# Residue-by-residue changes to a nanobody against a DUF4160 protein

The target was a DUF4160 domain-containing protein from Eubacteriales.

Target sequence: MPKYYEFKVCGYYLYYTASCVIEAMHVHASDRKLTEAGSAKFFVKNDGDTTLEKQGSLTDREVRKIRAFIKEHYKEMYLKWVELADTGFYGEK

Starting nanobody, numbered sequentially along the chain: QVQLQESGGGLVQPGGSLRLSCAASGSSISNYIVGWYRQPPGKQREWVATIFTDGDTYYADSVKGRFAISRDNAKNTVYLQMNDLKPEDTAVYYCNALTSYENSWGQGTQVTVSS

All structures and binding changes described here were predicted by a computational model, and none was measured.

## F52G

Replacing the nanobody's Phe52, in CDR2, with glycine made predicted binding weaker. Neither the starting design nor this variant could be placed reliably on the target, so no particular contact explained the result. Glycine removes the whole side chain and loosens the backbone, and either effect may have mattered.

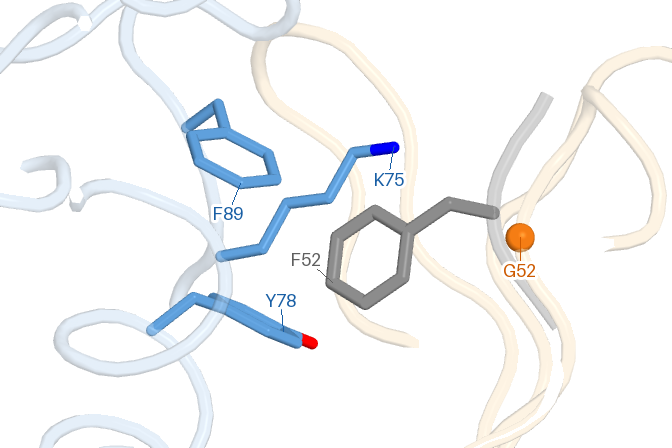
F52G, with the old side chain in gray, the new residue in orange and the target's Lys75, Tyr78 and Phe89 in blue. Throughout, dashed lines are the polar contacts of just the one model drawn; the discussion ignores those that don't recur across predictions.

## F52P

Proline at the same CDR2 position also gave weaker predicted binding than the starting design. The binding geometry was again uncertain. Since proline stiffens a backbone where glycine frees it, the missing aromatic ring was a plausible common cause.

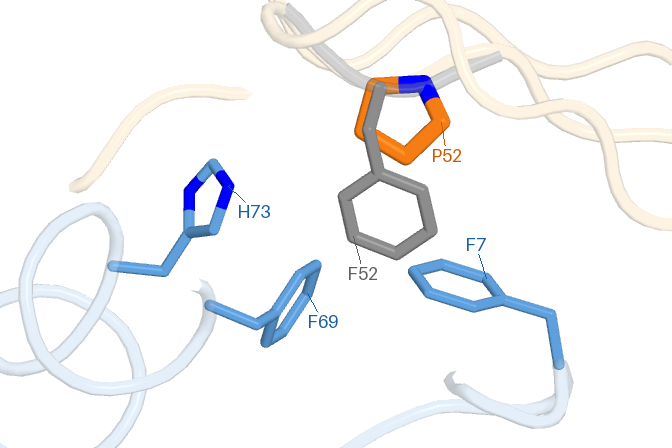
F52P, with the earlier binder superimposed on the variant's pose near the target's Phe7, Phe69 and His73.

## F52I

With isoleucine in place of Phe52, predicted binding was weaker once more. There was still no dependable complex to inspect. Isoleucine is hydrophobic but branched and smaller than phenylalanine, which suggested that the position needed the size or flat shape of the ring as well as its nonpolar character.

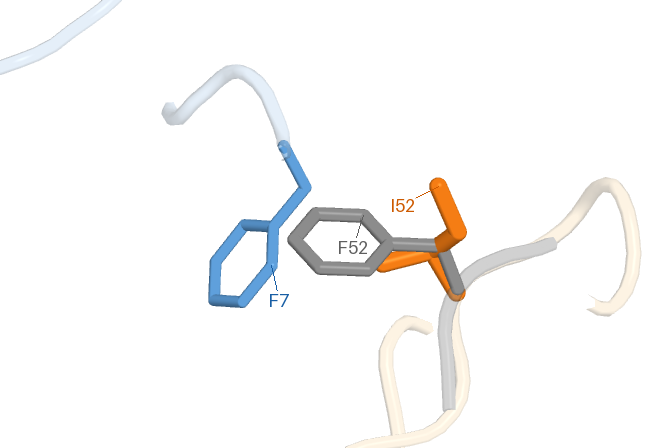
F52I, with the earlier binder overlaid on the variant's pose beside the target's Phe7.

## D54G

Changing Asp54 of CDR2 to glycine weakened predicted binding. The replacement removed a negative charge and probably made the loop more flexible, but without a trustworthy pose the loss could not be traced to an interaction.

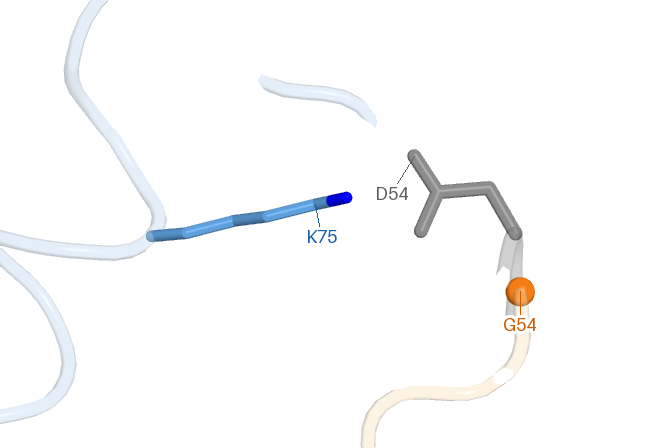
D54G, shown with the target's Lys75.

## N103S

Serine in place of Asn103, in CDR3, left predicted binding about the same. One small polar side chain had replaced another, and the nanobody's placement remained unresolved. None of the replacements so far was kept, so the starting design was still the current lead.

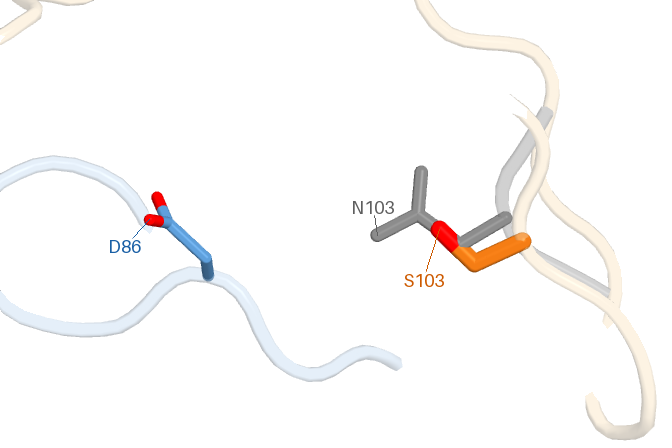
N103S, shown with the target's Asp86.

## I33N/Y58L

This variant combined asparagine for Ile33 in CDR1 with leucine for Tyr58 in CDR2, and its predicted binding was stronger. For the first time, the nanobody took up a credible position on the target. Its Asn33 formed a hydrogen bond with the target's loop residue Asn46, while its Leu58 rested against the target's helical residues Lys75 and Leu79.

Both pairings made chemical sense. Asparagine can donate and accept hydrogen bonds, and leucine suits a surface made of another leucine and the hydrocarbon stem of a lysine. Because the replacements arrived together, neither could be credited alone. The variant became the current lead.

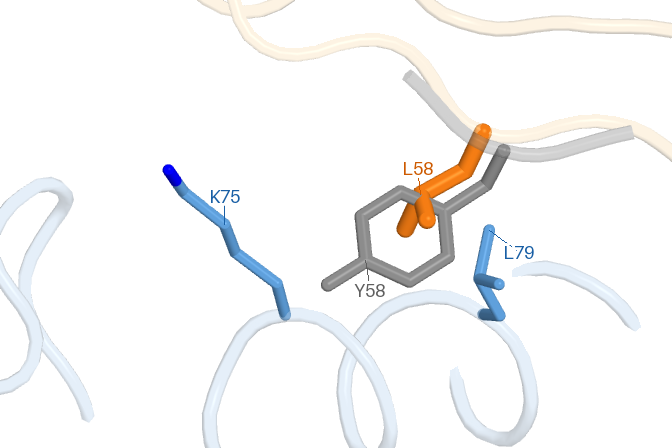
Y58L from the I33N/Y58L variant, with the target's Lys75 and Leu79.

## T99P

Predicted binding grew stronger when Thr99 in CDR3 became proline. The threonine had only grazed the target's Phe89, whereas the proline lay against Tyr90 and Gly91, farther along the same target loop.

The whole nanobody also shifted. Its framework gained contacts with the target's Asp86, through packing by Tyr37 and a salt bridge from Arg45, while its Asn103 lost a hydrogen bond to the backbone of that aspartate. The hydrogen bond from the nanobody's Asn33 moved to the backbone of the target's Asn46. Proline may have held CDR3 in a shape that suited this arrangement, so the benefit need not have been purely local. T99P was carried forward.

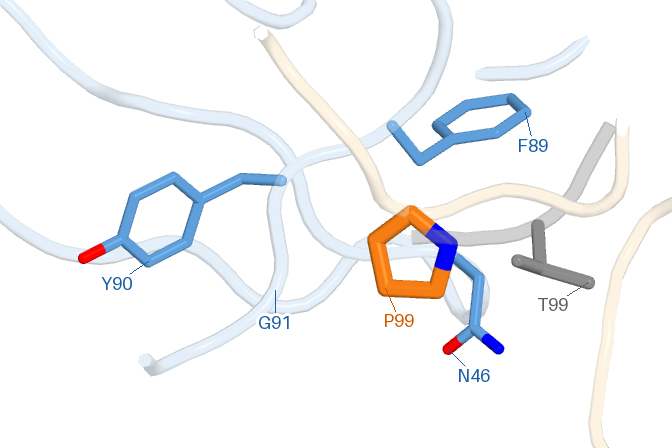
T99P among the target's Asn46, Phe89, Tyr90 and Gly91.

## L98F

Phenylalanine at the neighboring CDR3 position, replacing Leu98, strengthened predicted binding further. Leucine had contacted the target's Gly88 and Phe89. The larger ring kept those contacts and also reached the target's Thr87, although the nanobody's Pro99 lost its packing against the target's Tyr90.

Glycine leaves the backbone of a loop exposed, and a flat ring may have covered that surface better than a branched side chain did. The current lead now carried I33N/Y58L/L98F/T99P.

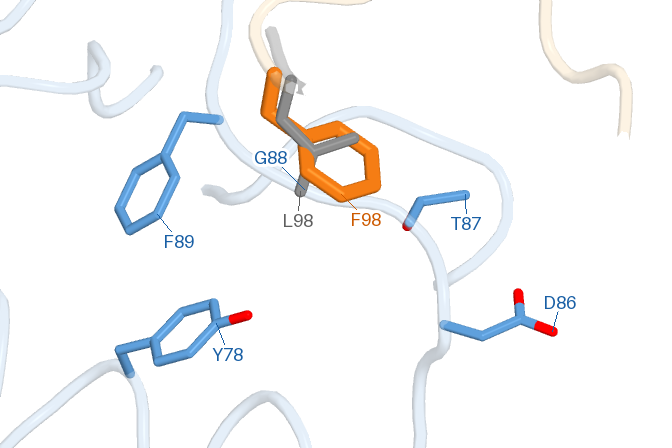
L98F with the target's Tyr78 and its loop from Asp86 to Phe89.

## F52Y

Exchanging Phe52 in CDR2 for tyrosine made predicted binding much weaker. In the current lead, the phenylalanine nestled among the target's Tyr74, Lys75, Tyr78 and Phe89, bridging a helix and a loop. With tyrosine there, the nanobody no longer had a reliable placement.

Tyrosine adds only a hydroxyl group, but a buried hydroxyl needs both room and a hydrogen-bond partner, and this largely aromatic site may have lacked one or both. Together with the glycine, proline and isoleucine variants, this pointed to a specific preference for phenylalanine, which was retained.

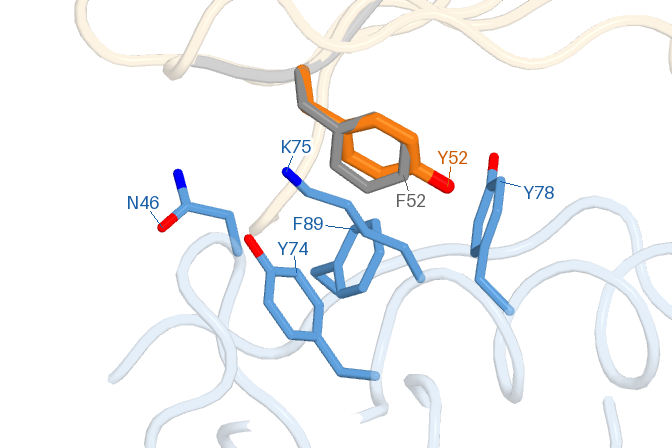
F52Y, with the variant superimposed on the earlier design's pose near the target's Asn46, Tyr74, Lys75, Tyr78 and Phe89.

## Y101F

Predicted binding hardly changed when Tyr101 in CDR3 became phenylalanine. The tyrosine had lain against the target's Gly91 and Lys93 and made a hydrogen bond to the backbone of Glu92 between them. Phenylalanine gave up that bond but packed along the whole stretch, including Glu92. The two effects may have offset each other, or the bond may have contributed little. The current lead kept its tyrosine.

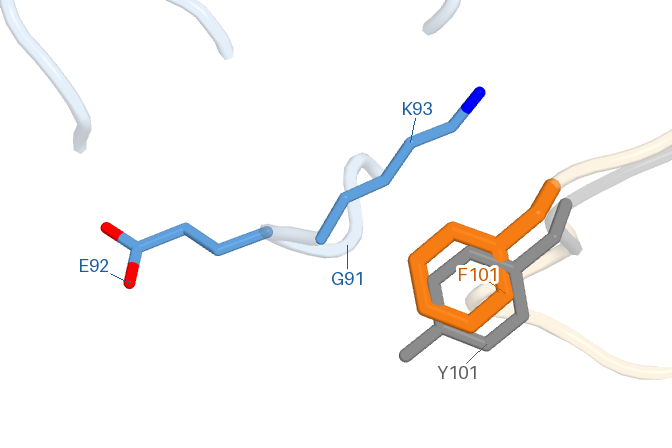
Y101F alongside the target's Gly91, Glu92 and Lys93.

## N31K

Lysine in place of Asn31, in CDR1, made no appreciable difference to predicted binding. Both residues formed a hydrogen bond to the target's Asn46 through their own backbone. A main-chain contact can survive a change of side chain, which probably explained why the added length and charge were tolerated. The replacement was not adopted.

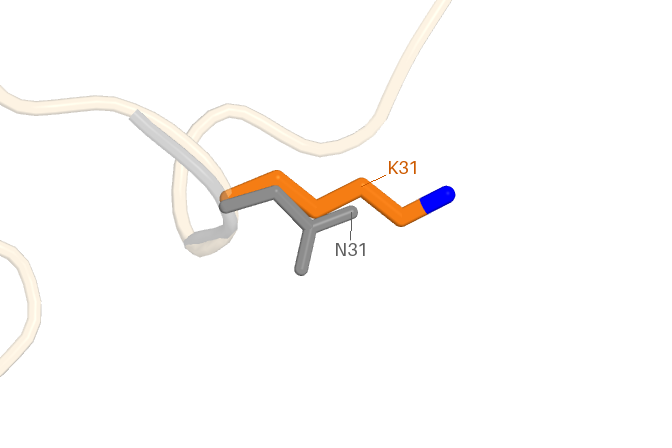
N31K, with no target residue near enough to be drawn.

## N31K/Y101F

Combining the CDR1 lysine with the CDR3 phenylalanine left predicted binding level with the current lead. Each behaved as it had alone: Lys31 preserved the backbone hydrogen bond to the target's Asn46, and Phe101 traded the bond to the target's Glu92 for packing. Two neutral replacements showed no sign of helping each other, and the current lead stood.

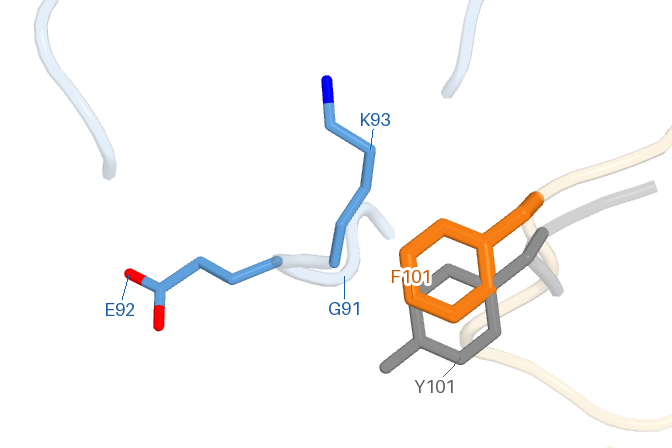
Y101F in the N31K/Y101F variant, with the target's Gly91, Glu92 and Lys93.

## Y101V

Shortening Tyr101 to valine also gave about the same predicted binding. Valine made no persistent contact with the target, so the packing on its Gly91 and Lys93 and the hydrogen bond to its Glu92 were all gone. The contacts did not explain why this cost so little, though the site may simply have been peripheral. A visible contact is not always an important one. The current lead was unchanged.

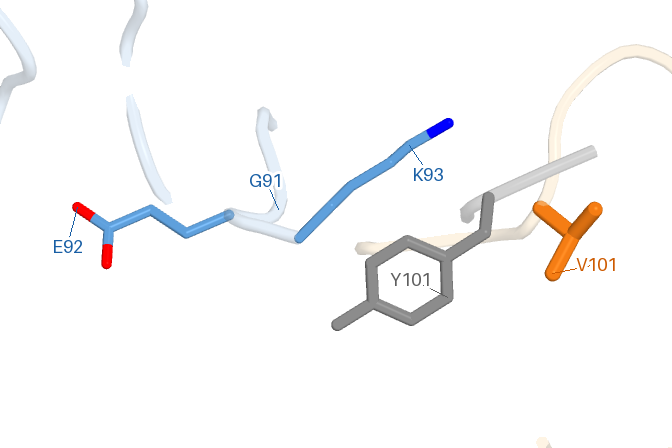
Y101V, shown with the target's Gly91, Glu92 and Lys93.

## T53N/P99L/Y101K

Asparagine replaced Thr53 in CDR2 while leucine and lysine replaced Pro99 and Tyr101 in CDR3, and predicted binding was far weaker. Asn53 pressed against the target's Asn46, which threonine had only brushed. Leu99 kept proline's contact with the target's Gly91 but not the one with Asn46, and Lys101 found no stable partner where tyrosine had lain along the target loop.

The pose moved as well. The nanobody's Asn33 lost its hydrogen bond and packing with the target's Asn46, and its framework Trp47 came away from the target's Tyr78. Since valine had been tolerated at position 101, the loss of the rigid proline was a reasonable suspect, but no variant isolated P99L. All three replacements were dropped.

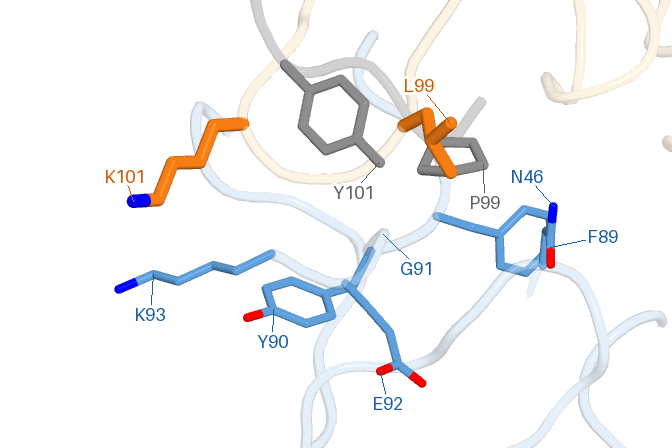
P99L and Y101K with the target's Asn46 and its loop from Phe89 to Lys93.

## N33T/S100D/Y101F

Threonine for Asn33 in CDR1, together with aspartate for Ser100 and phenylalanine for Tyr101 in CDR3, produced stronger predicted binding. Thr33 kept asparagine's packing against the target's Phe89 but gave up its contacts with the target's Asn46, from which the nanobody's Pro99 also withdrew. Asp100, like the serine before it, only skimmed the target's Phe89. Phe101 again lay along the target's Gly91, Glu92 and Lys93.

These contacts offered no clear reason for the gain. Y101F had been neutral alone, which hinted at a role for N33T, S100D or the combination, but their effects were not separated. This variant became the current lead.

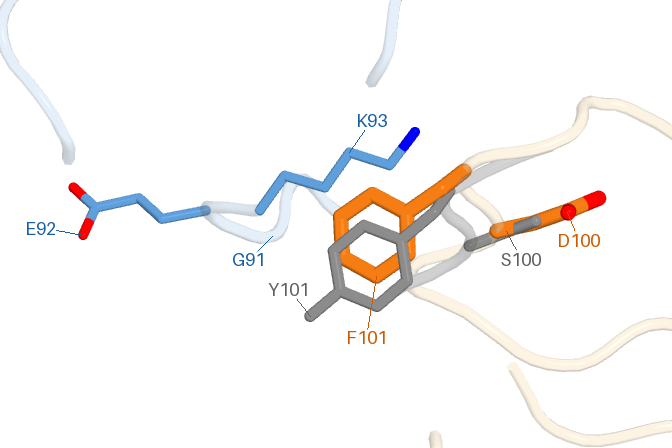
Y101F and S100D, shown with the target's Gly91, Glu92 and Lys93.

## N31K on the new background

Made in this new current lead, the change from Asn31 to lysine again left predicted binding essentially unaltered. The backbone hydrogen bond to the target's Asn46 persisted, supporting the view that this CDR1 position acted through its main chain. Asn31 stayed.

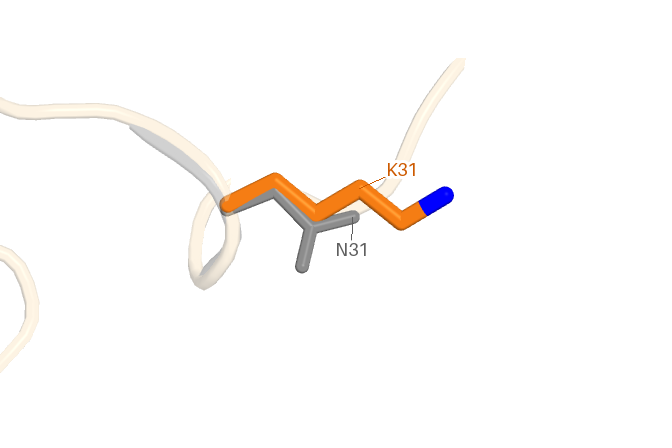
N31K in close-up, with no target residue within drawing range.

## Y32F

Predicted binding held steady when Tyr32 in CDR1 became phenylalanine. Either ring made only glancing contact with the target's Asn46, so the hydroxyl appeared to have little to do at the interface. The replacement was not carried forward.

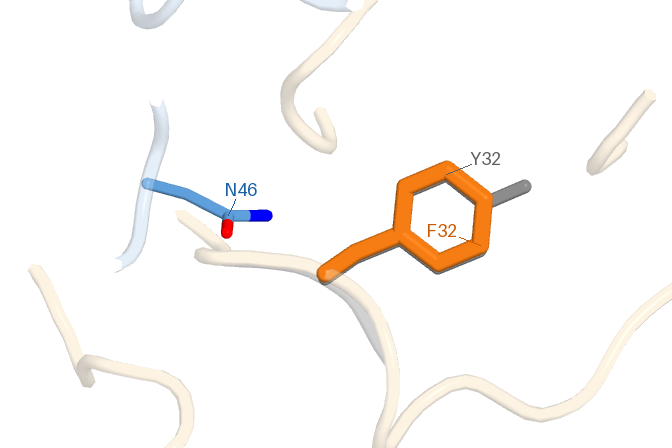
Y32F near the target's Asn46.

## T33L/F101S

Pairing leucine for Thr33 in CDR1 with serine for Phe101 in CDR3 weakened predicted binding sharply. Leu33 still touched the target's Phe89, as threonine had, but the nanobody's Phe98 lost its own contact with that ring. Ser101 did not maintain phenylalanine's packing along the target's Gly91 to Lys93.

The longer leucine may have crowded Phe98 away from its partner. That reading fitted the earlier tolerance of valine at position 101, although valine was tested in a different design and serine could have shared the blame. The variant was set aside.

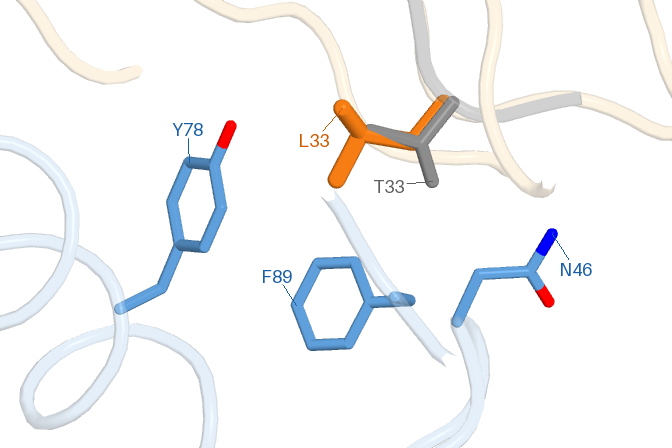
T33L from the T33L/F101S variant, with the target's Asn46, Tyr78 and Phe89.

## P99H

With histidine replacing Pro99 in CDR3, predicted binding was much weaker. In the current lead, proline sat against the target's Tyr90 and Gly91, whereas the variant could not be positioned with any confidence. Histidine is bulkier and more polar, and like threonine and leucine it lacks proline's backbone constraint. A change in loop shape was therefore a plausible cause. Pro99 was kept.

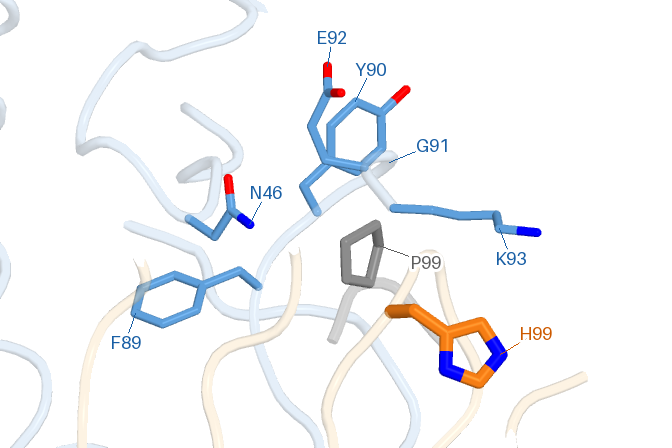
P99H, shown with the target's Asn46 and residues Phe89 to Lys93.

## The final design and what the predictions favored

The best design overall came from the N33T/S100D/Y101F variant. Relative to the start it carried I33T/Y58L/L98F/T99P/S100D/Y101F, and its predicted binding was far stronger, with an interface modelled at moderate confidence.

Final sequence: QVQLQESGGGLVQPGGSLRLSCAASGSSISNYTVGWYRQPPGKQREWVATIFTDGDTLYADSVKGRFAISRDNAKNTVYLQMNDLKPEDTAVYYCNAFPDFENSWGQGTQVTVSS

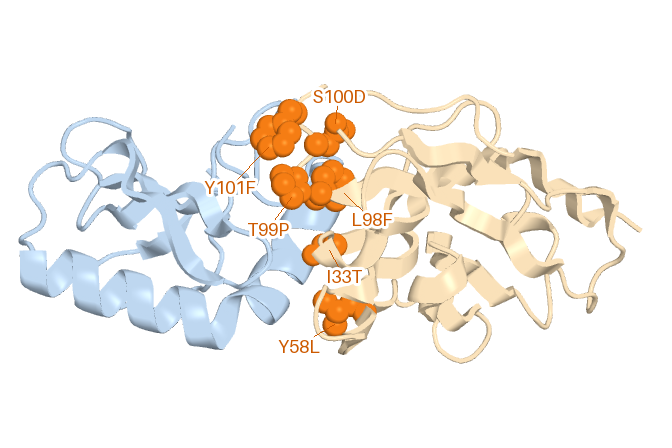
The final complex, with the target in pale blue, the nanobody in pale orange and the side chains that differ from the start as orange spheres.

The predictions favored a binder that covered both the target's helical surface from Tyr74 to Val82 and its loop from Asp86 to Lys93. On the helix, the nanobody's Phe52 supplied a plain aromatic ring, Trp47 covered the target's Tyr78, Leu79 and Val82, and Thr50 formed a hydrogen bond to that same tyrosine. The acidic Asp54 and Asp56 of CDR2 made salt bridges with the target's Lys75.

Along the loop, the preference was for a flat ring at nanobody position 98, a rigid proline at 99 and, less certainly, a compact residue such as threonine at 33. Framework residues Tyr37, Arg45 and Trp105 gathered around the target's Asp86, and the backbones of the nanobody's Asn31 and Phe98 bonded to the target's Asn46. The framework contacts were never tested by replacement, and Leu58 and Asp100 were never tested alone.

The nanobody tolerated the single replacements tried at positions 31, 32 and 101, and at 103 in the starting design. The predictions argued against replacing Phe52, even with tyrosine, against giving up Pro99 or reducing Asp54 to glycine, and more tentatively against a bulky hydrophobic side chain at position 33.